Designing a minibinder against a bacterial pyrophosphokinase

The target is 2-amino-4-hydroxy-6-hydroxymethyldihydropteridine pyrophosphokinase, a bacterial enzyme of folate synthesis.

Target sequence: MSKMIEISISLGSNINPKNNLIKANELIREKFNFIDSSNIYSSKSAGFQGNDFLNQVTICSTNLKFDKVITTLKEIESFMGRKKEKKKFSDRLIDLDLLTYGNEIIENNGKEVPHKDIEKYSFVLVPLAEVLPNNIHPKLGLSFVNLLEIKNFESEVTKLS

Starting binder, 63 residues: QSSASTRQFMQFIDYIKSRYGVEGVAEYYYEGKLGEEEFEILKKVLTPEEIEEFLKYLKEEMQ

Here is the predicted structure of the unmutated complex.
């Protein structure tokens, strides 16, 4: 039988975001074997106007290869964004990004794991470190909790209950 | 505004720019009814050329 690989998926939404995160996770569970999800975090900072952008990380296992996982996530995005692809931020109901594919380092056709967003954005790293604190970033050699400490990101997002 | 709040907002603008370009930043600004305070911070994330593009796209959103 094919080997199961642990994957982590970043979810983001700014349009009806709690409901769209729920719907996206339902579709993810249809395609992958669900393991866990982080709490939902808000990216909108206190004191600034703007629509809330909510983020979550979901952990699954799969026997699908990297390219098929990427394609599957793109299909979920397109399904939720109706049938027609849009480039505009306001037309997207959900952003799905593959953060990790096991411990592999893959760079193919403009997609890569471990994803660059892990070390760039508090709203990606904080939920990832919540659900996979002791997993090692394959390229950096640091656990996600230690990377989070070095980046000092904890105060930059708000956990929702 | 705290420095943590400002850094988080700057990260979010950078995130939108990386995925949707300056046009996406303009859409977010317009749709969210962002104002002068947010624009001053946004100018710290965008290059002068990107600010010119942003203003062009913002004008298009207002049509």
């Amino acid at each position: 039988m094919s080997k199961m690989i642990e994957i982590s998926i970043s979810l983001g939404s700014n349009i009806n975001p709690k409901n769209n995160l729920i719907k996206a996770n339902e579709l993810i569970r249809e395609k992958f074997n669900f393991i866990d999800s982080s709490n939902i975090y808000s990216s909108k900072s206190a004191g600034f106007q703007g629509n809330d952008f909510l983020n979550q990380v979901t952990i699954c296992s799969t026997n699908l290869k990297f390219d098929k996982v990427i394609t599957t996530l793109k299909e979920i995005e397109s399904f939720m964004g109706r049938k027609k692809e849009k480039k505009k931020f306001s037309d997207r109901l959900i952003d799905l990004d593959l953060l990790t594919y096991g411990n592999e380092i893959i760079e193919n056709n403009g997609k890569e794991v471990p994803h660059k967003d892990i070390e760039k954005y508090s709203f990606v790293l904080v939920p990832l470190a919540e659900v996979l604190p002791n997993n090692i970033h394959p390229k950096l050699g640091l656990s996600f909790v230690n990377l989070l400490e070095i980046k000092n990101f904890e105060s930059e997002v708000t956990k929702l209950s | 505004q705290s420095s943590a709040s400002t850094r988080q907002f700057m990260q979010f603008i950078d995130y939108i720019k990386s995925r949707y370009g300056v046009e996406g930043v303009a859409e977010y600004y317009y749709e969210g009814k962002l104002g002068e305070e947010e624009f001053e911070i946004l100018k710290k994330v965008l290059t002068p050329e990107e600010i010119e593009e942003f203003l062009k796209y913002l004008k298009e959103e207002m049509q």

The site on the target combines aromatic residues (Phe48, Phe53, Phe89, Tyr121, Phe123) with acidic ones (Asp95, Asp97, Asp117, Glu156), and much of it lies in loops. All structures and binding effects here are computed, not measured.

Each candidate is compared with the parent sequence, the best design so far. Residues belong to the binder unless identified as the target's.

1. Does Q8V disrupt the binder's association with the target? Result: No, predicted association is promoted. In helix 1, Gln8 hydrogen-bonds to target Ser43 and Ser45. Valine gives up those bonds but still rests against target Glu156, suggesting that a compact nonpolar group suits this spot. The mutation is kept.

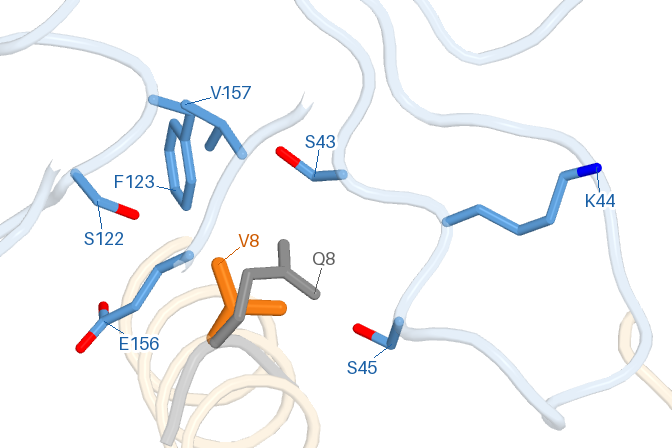
Q8V near target Ser43, Ser45 and Glu156, with the old side chain gray, the new one orange and target residues blue. Throughout, dashed lines are the polar contacts of just the one model drawn; some don't hold up in repeat predictions, and the text doesn't count them.

2. Is binding worse or better with F9M/E61L? Result: Neither; predicted binding is about unchanged. Position 9 in helix 1 trades target Phe48 for target Ser45 and Ala46, while position 61 in helix 4 loses its salt bridge to target Lys87. The old contacts may be dispensable, or the effects may cancel. The parent sequence stays.

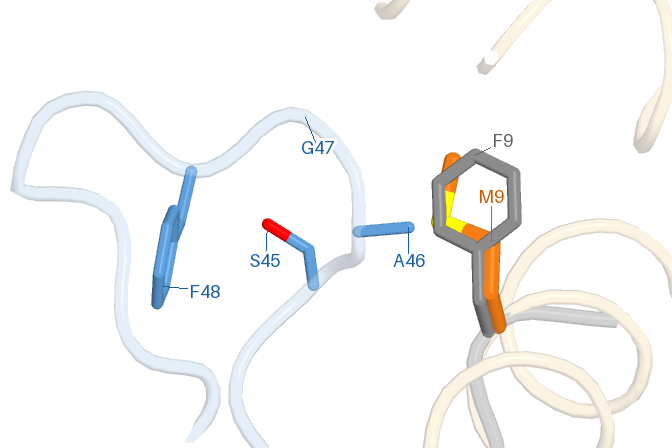
F9M near target Ser45, Ala46 and Phe48.

3. Could you say whether Q11M favours binding? Result: No, it is predicted to be strongly unfavourable. Gln11 in helix 1 lies against target Tyr121 and hydrogen-bonds to target Ser122 and Glu156. Methionine lacks the amide for those bonds, which may explain why the binder cannot be placed reliably. The mutation is dropped.

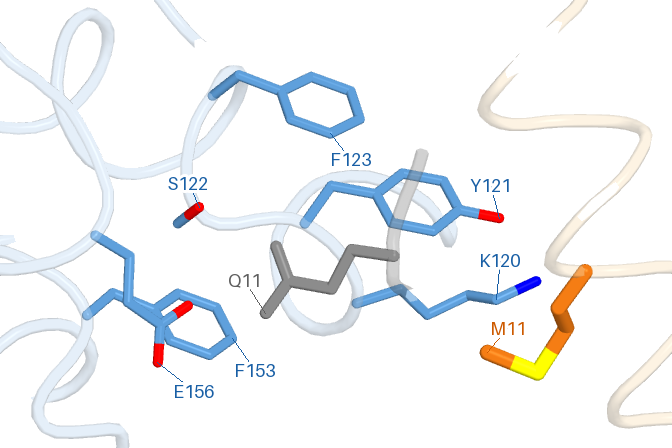
Q11M laid onto the earlier design's pose, near target Tyr121, Ser122 and Glu156.

4. Does Q11Y/R19Y/E61Q disrupt association? Result: Yes, predicted association is severely disrupted. The mutations remove the Gln11 amide and the charges pairing Arg19 in helix 1 with target Asp97 and Asp117, and Glu61 with target Lys87. The modelled placement is uncertain, so the new contacts are unknown. None is kept.

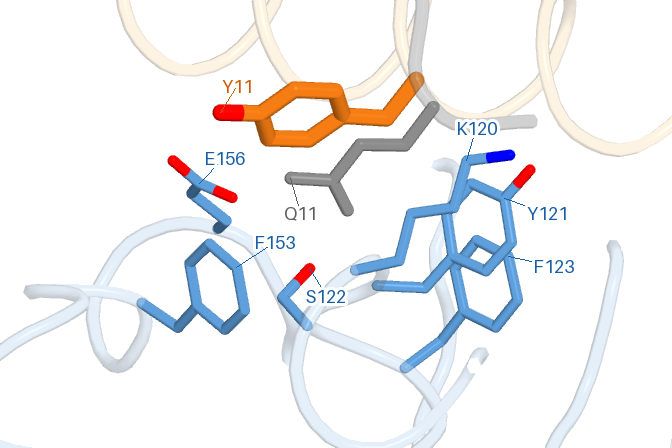
Q11Y near target Tyr121, Ser122 and Glu156.

5. Is binding worse or better with I16F? Result: Neither, by prediction. Ile16 in helix 1 sits against target Phe89, whereas phenylalanine only grazes target Asn14. Glu23 and Glu27 gain packing with target Phe89, perhaps compensating. Isoleucine stays.

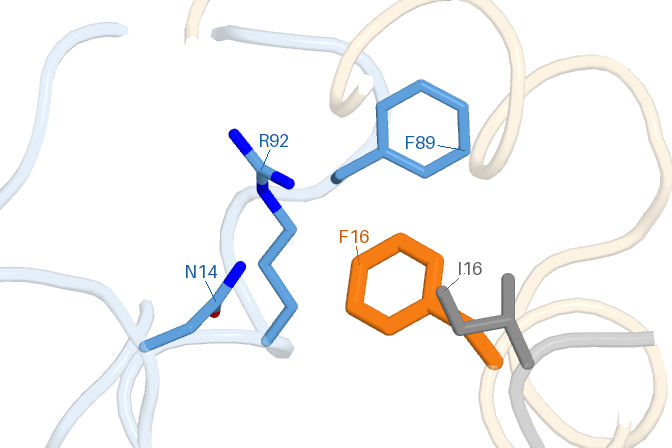
I16F near target Asn14, Phe89 and Arg92.

6. Is A4T/R19Q a favourable change? Result: No, it is predicted to be unfavourable. Thr4 in helix 1 meets target Glu156 more fully than alanine, but neutral Gln19 forfeits the salt bridges to target Asp97 and Asp117. The lost charge is the likelier cause. Both mutations are dropped.

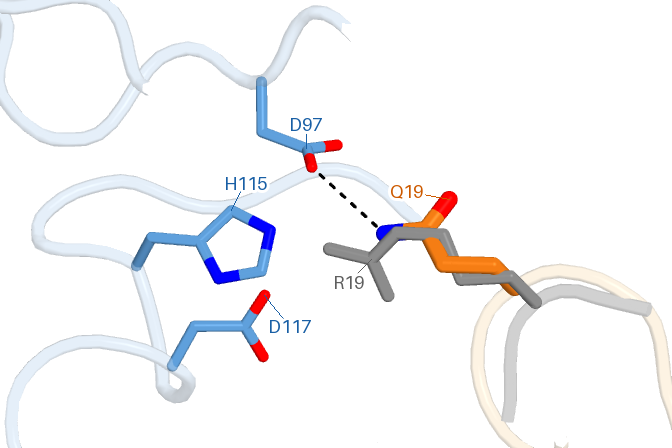
R19Q near target Asp97 and Asp117.

7. Does F12R/Y15W disrupt association? Result: No, predicted association is promoted. In helix 1, Arg12 leaves target Phe89, retains target Phe53 and Phe123, and adds hydrogen bonds to target Ser43 and Asn55. Trp15 keeps tyrosine's aromatic neighbours but hydrogen-bonds to target Asp117 instead of Asp95 and Tyr121. Pairing bulk with hydrogen-bond donors seems to suit this mixed surface, though neither mutation is tested alone. Both are kept.

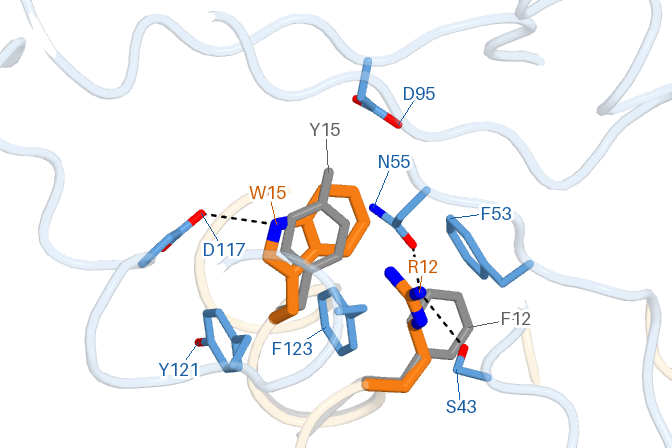
F12R/Y15W near target Ser43, Phe53, Asn55 and Asp117.

8. Is binding worse or better with R12T/E27Y? Result: Far worse, by prediction. The short Thr12 still touches target Phe53 but loses arginine's hydrogen bonds. In helix 2, Glu27 accepts hydrogen bonds from the target backbone at Lys88, Phe89 and Ser90, whereas tyrosine merely leans on target Phe89. Either loss could matter, and neither mutation is kept.

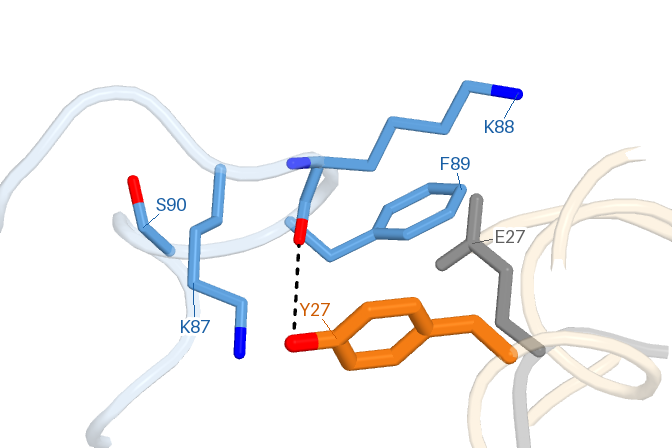
E27Y near target Lys87, Lys88, Phe89 and Ser90.

9. Could you say whether Q11V/I16M favours binding? Result: No, it is predicted to be strongly unfavourable. Val11 retains contact with target Tyr121 but cannot hydrogen-bond to target Ser122 or Glu156. Met16 shifts from target Phe89 to Phe53. Given Q11M, the missing amide is the main suspect. The parent sequence stays.

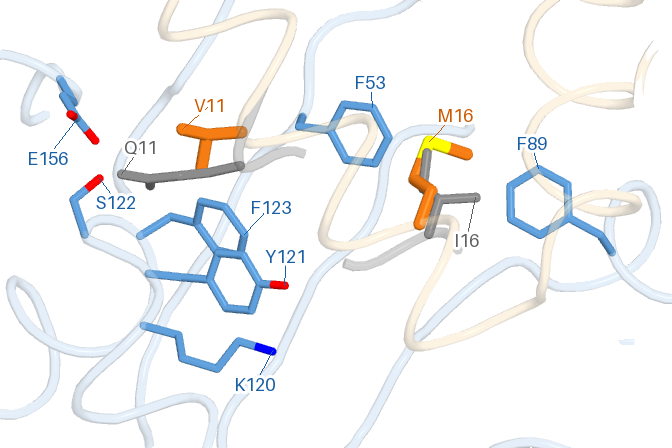
Q11V/I16M near target Phe53, Phe89, Tyr121 and Ser122.

10. Does I16F disrupt association now that Arg12 and Trp15 are present? Result: No, predicted association is essentially unaffected. Position 16 exchanges target Phe89 for Phe53, plausibly an even trade of hydrophobic partners. Isoleucine again stays.

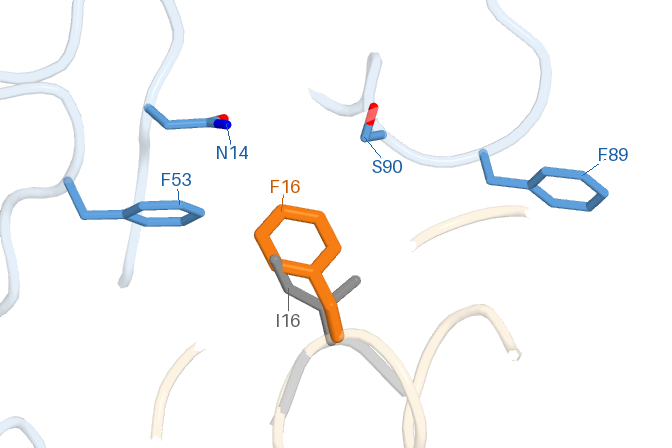
I16F near target Phe53 and Phe89.

11. Is binding worse or better with A4P/Y28W? Result: Better, by prediction. Pro4 adds target Ser155 to alanine's contact with target Glu156, and Val8 now reaches target Phe123. Trp28 in helix 2 keeps target Phe89 but loses Phe53. Proline may suit the start of helix 1, and the broad indole may cover its partner better, but their shares cannot be separated. Both are kept.

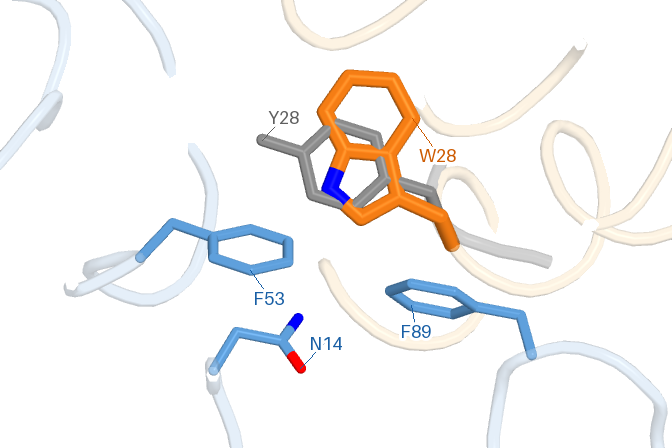
Y28W near target Phe53 and Phe89.

12. Is G32N a favourable change? Result: It is predicted to be neutral. Gly32 in helix 2 scarcely reaches the target, while asparagine lies against target Gly50 and hydrogen-bonds to target Asn51. These bonds may only repay the cost of displacing water. Glycine stays.

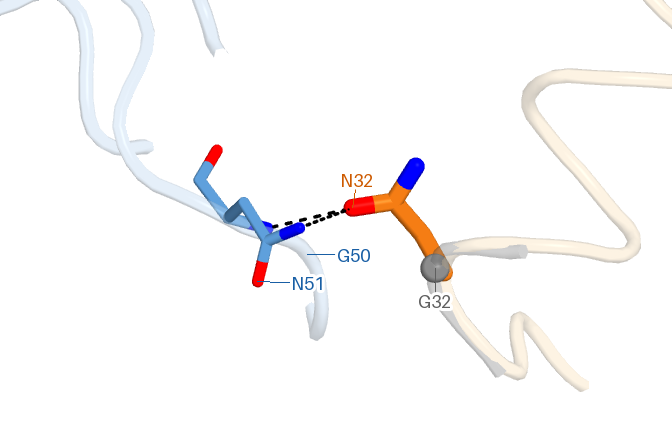
G32N near target Gly50 and Asn51.

13. Does G32N/L34F disrupt association? Result: No, predicted association is essentially unaffected. Asn32 again meets target Gly50 and Asn51. Phe34, in a loop, contacts target Gln49 just as leucine does, so the ring finds no new partner. The parent sequence stays.

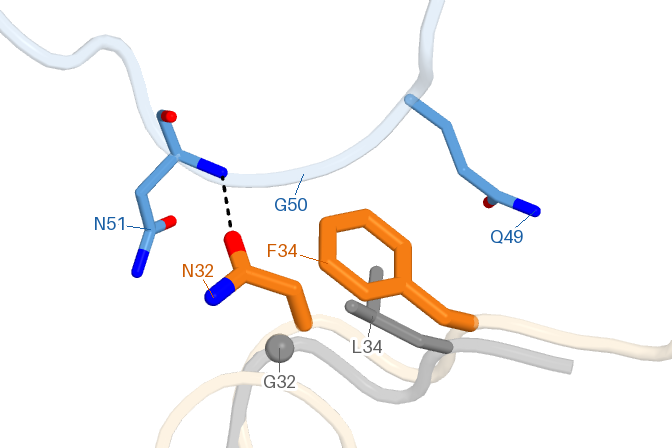
G32N/L34F near target Gln49, Gly50 and Asn51.

14. Is binding worse or better with F9L/R19M? Result: Predicted binding is far worse. Leu9 keeps target Ser45 but loses Phe48. Uncharged Met19 gives up the salt bridge to target Asp97 and only brushes target Asp95. This echoes candidate 6 in pointing to the lost charge, although Leu9 may contribute. Both are dropped.

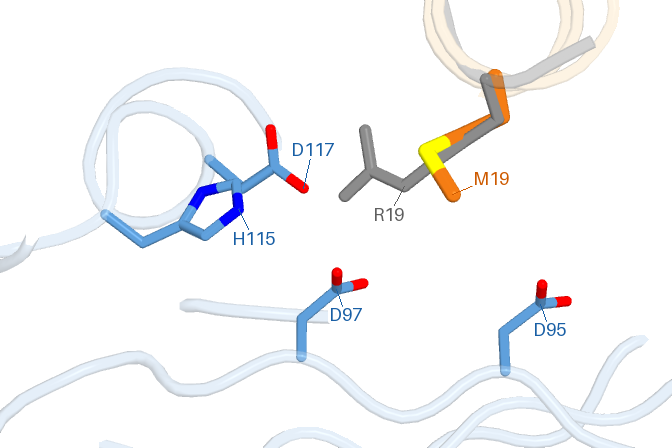
R19M near target Asp95, Asp97 and Asp117.

15. Could you say whether S2F/G32N/M62K favours binding? Result: Yes, it is predicted to be favourable. Asn32 nestles against target Gly50 and Asn51, hydrogen-bonding to the latter. Positions 2, in the opening loop, and 62, in helix 4, make no lasting target contact before or after. Since G32N alone is neutral, the contacts do not explain the gain. All three are kept.

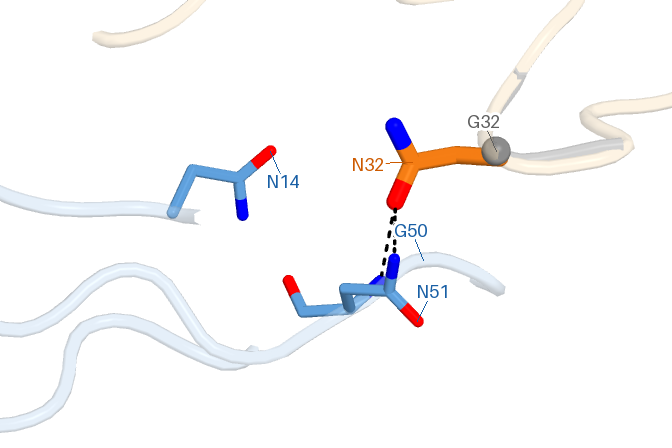
G32N near target Asn14, Gly50 and Asn51.

16. Does R7F/F9Q disrupt association? Result: Yes, predicted association is disrupted. In helix 1, Phe7 gains contact with target Phe153 but sacrifices arginine's salt bridge to target Glu156, and Pro4 loses its packing. Gln9 still touches target Phe48, though a polar group may suit that ring less well. Either mutation could be responsible, and both are dropped.

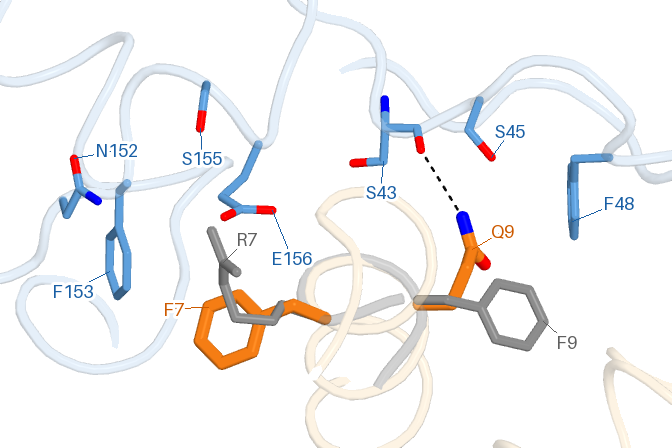
R7F/F9Q near target Phe48, Phe153 and Glu156.

17. Is binding worse or better with F9M alone? Result: Neither; predicted binding is about unchanged. Methionine preserves the contact with target Phe48, suggesting that a flexible hydrophobic chain can stand in for the ring. The parent sequence stays.

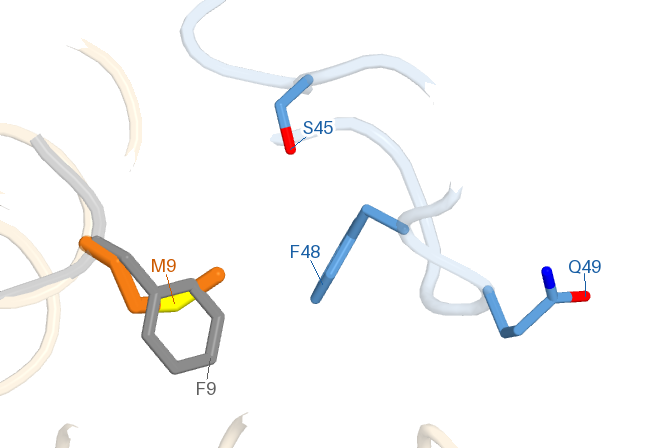
F9M near target Ser45, Phe48 and Gln49.

18. Is L34Y a favourable change? Result: It is predicted to be neutral. Tyrosine keeps leucine's contact with target Gln49 and adds a hydrogen bond to its backbone. However, Glu38 loses its bond to that backbone and Asn32 loses its bond to the target Asn51 side chain, perhaps cancelling the gain. Leucine stays.

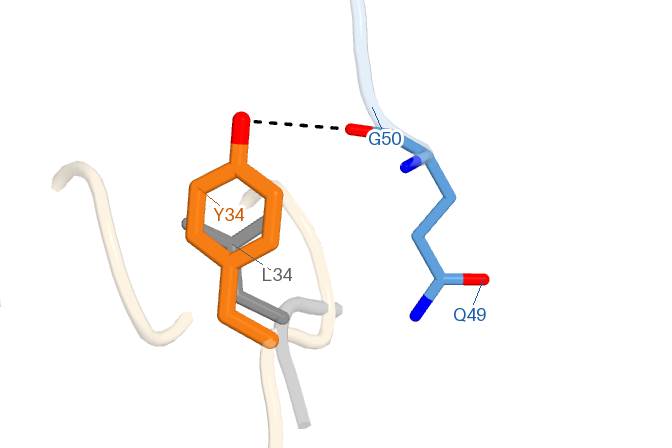
L34Y near target Gln49 and Gly50.

The best design overall is candidate 15, which carries S2F/A4P/Q8V/F12R/Y15W/Y28W/G32N/M62K. It is predicted to bind far better than the starting binder, and its interface is modelled with confidence.

Final sequence: QFSPSTRVFMQRIDWIKSRYGVEGVAEWYYENKLGEEEFEILKKVLTPEEIEEFLKYLKEEKQ

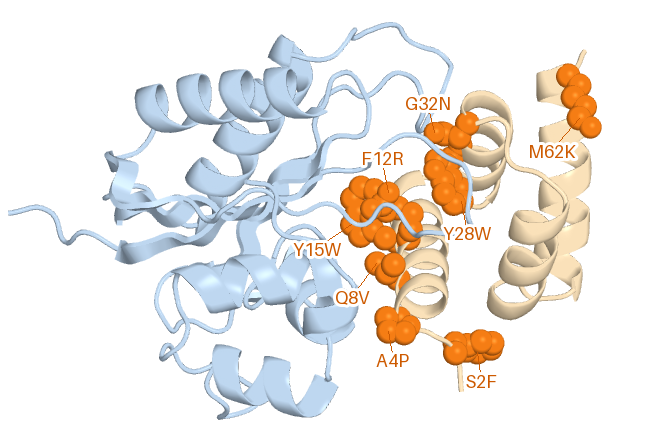
The final complex, with the target pale blue, the binder pale orange and side chains that differ from the start as orange spheres.

The predictions favour a binder whose first helix carries the interface through both packing and polar bonds. They favour glutamine at 11 for target Ser122 and Glu156, and a positive charge at 19 for target Asp97. Arg12 and Trp15 are favoured as a pair, covering the target's aromatic patch while hydrogen-bonding to target Ser43 and Asp117. Small, nonpolar valine is preferred to glutamine at 8, and Pro4 and Trp28 help together. Arg7 beside target Glu156 and Glu27 along the target's Lys88 to Ser90 backbone also appear worth keeping.

Above all, the predictions argue against replacing Gln11. They also disfavour removing the charged side chains at 7, 12, 19 and 27, though that evidence comes from combined mutations. They tolerate phenylalanine or methionine at 9, isoleucine or phenylalanine at 16, and leucine or an aromatic residue at 34. Extra hydrogen bonds to the target's Gln49 to Asn51 loop bring no predicted gain by themselves.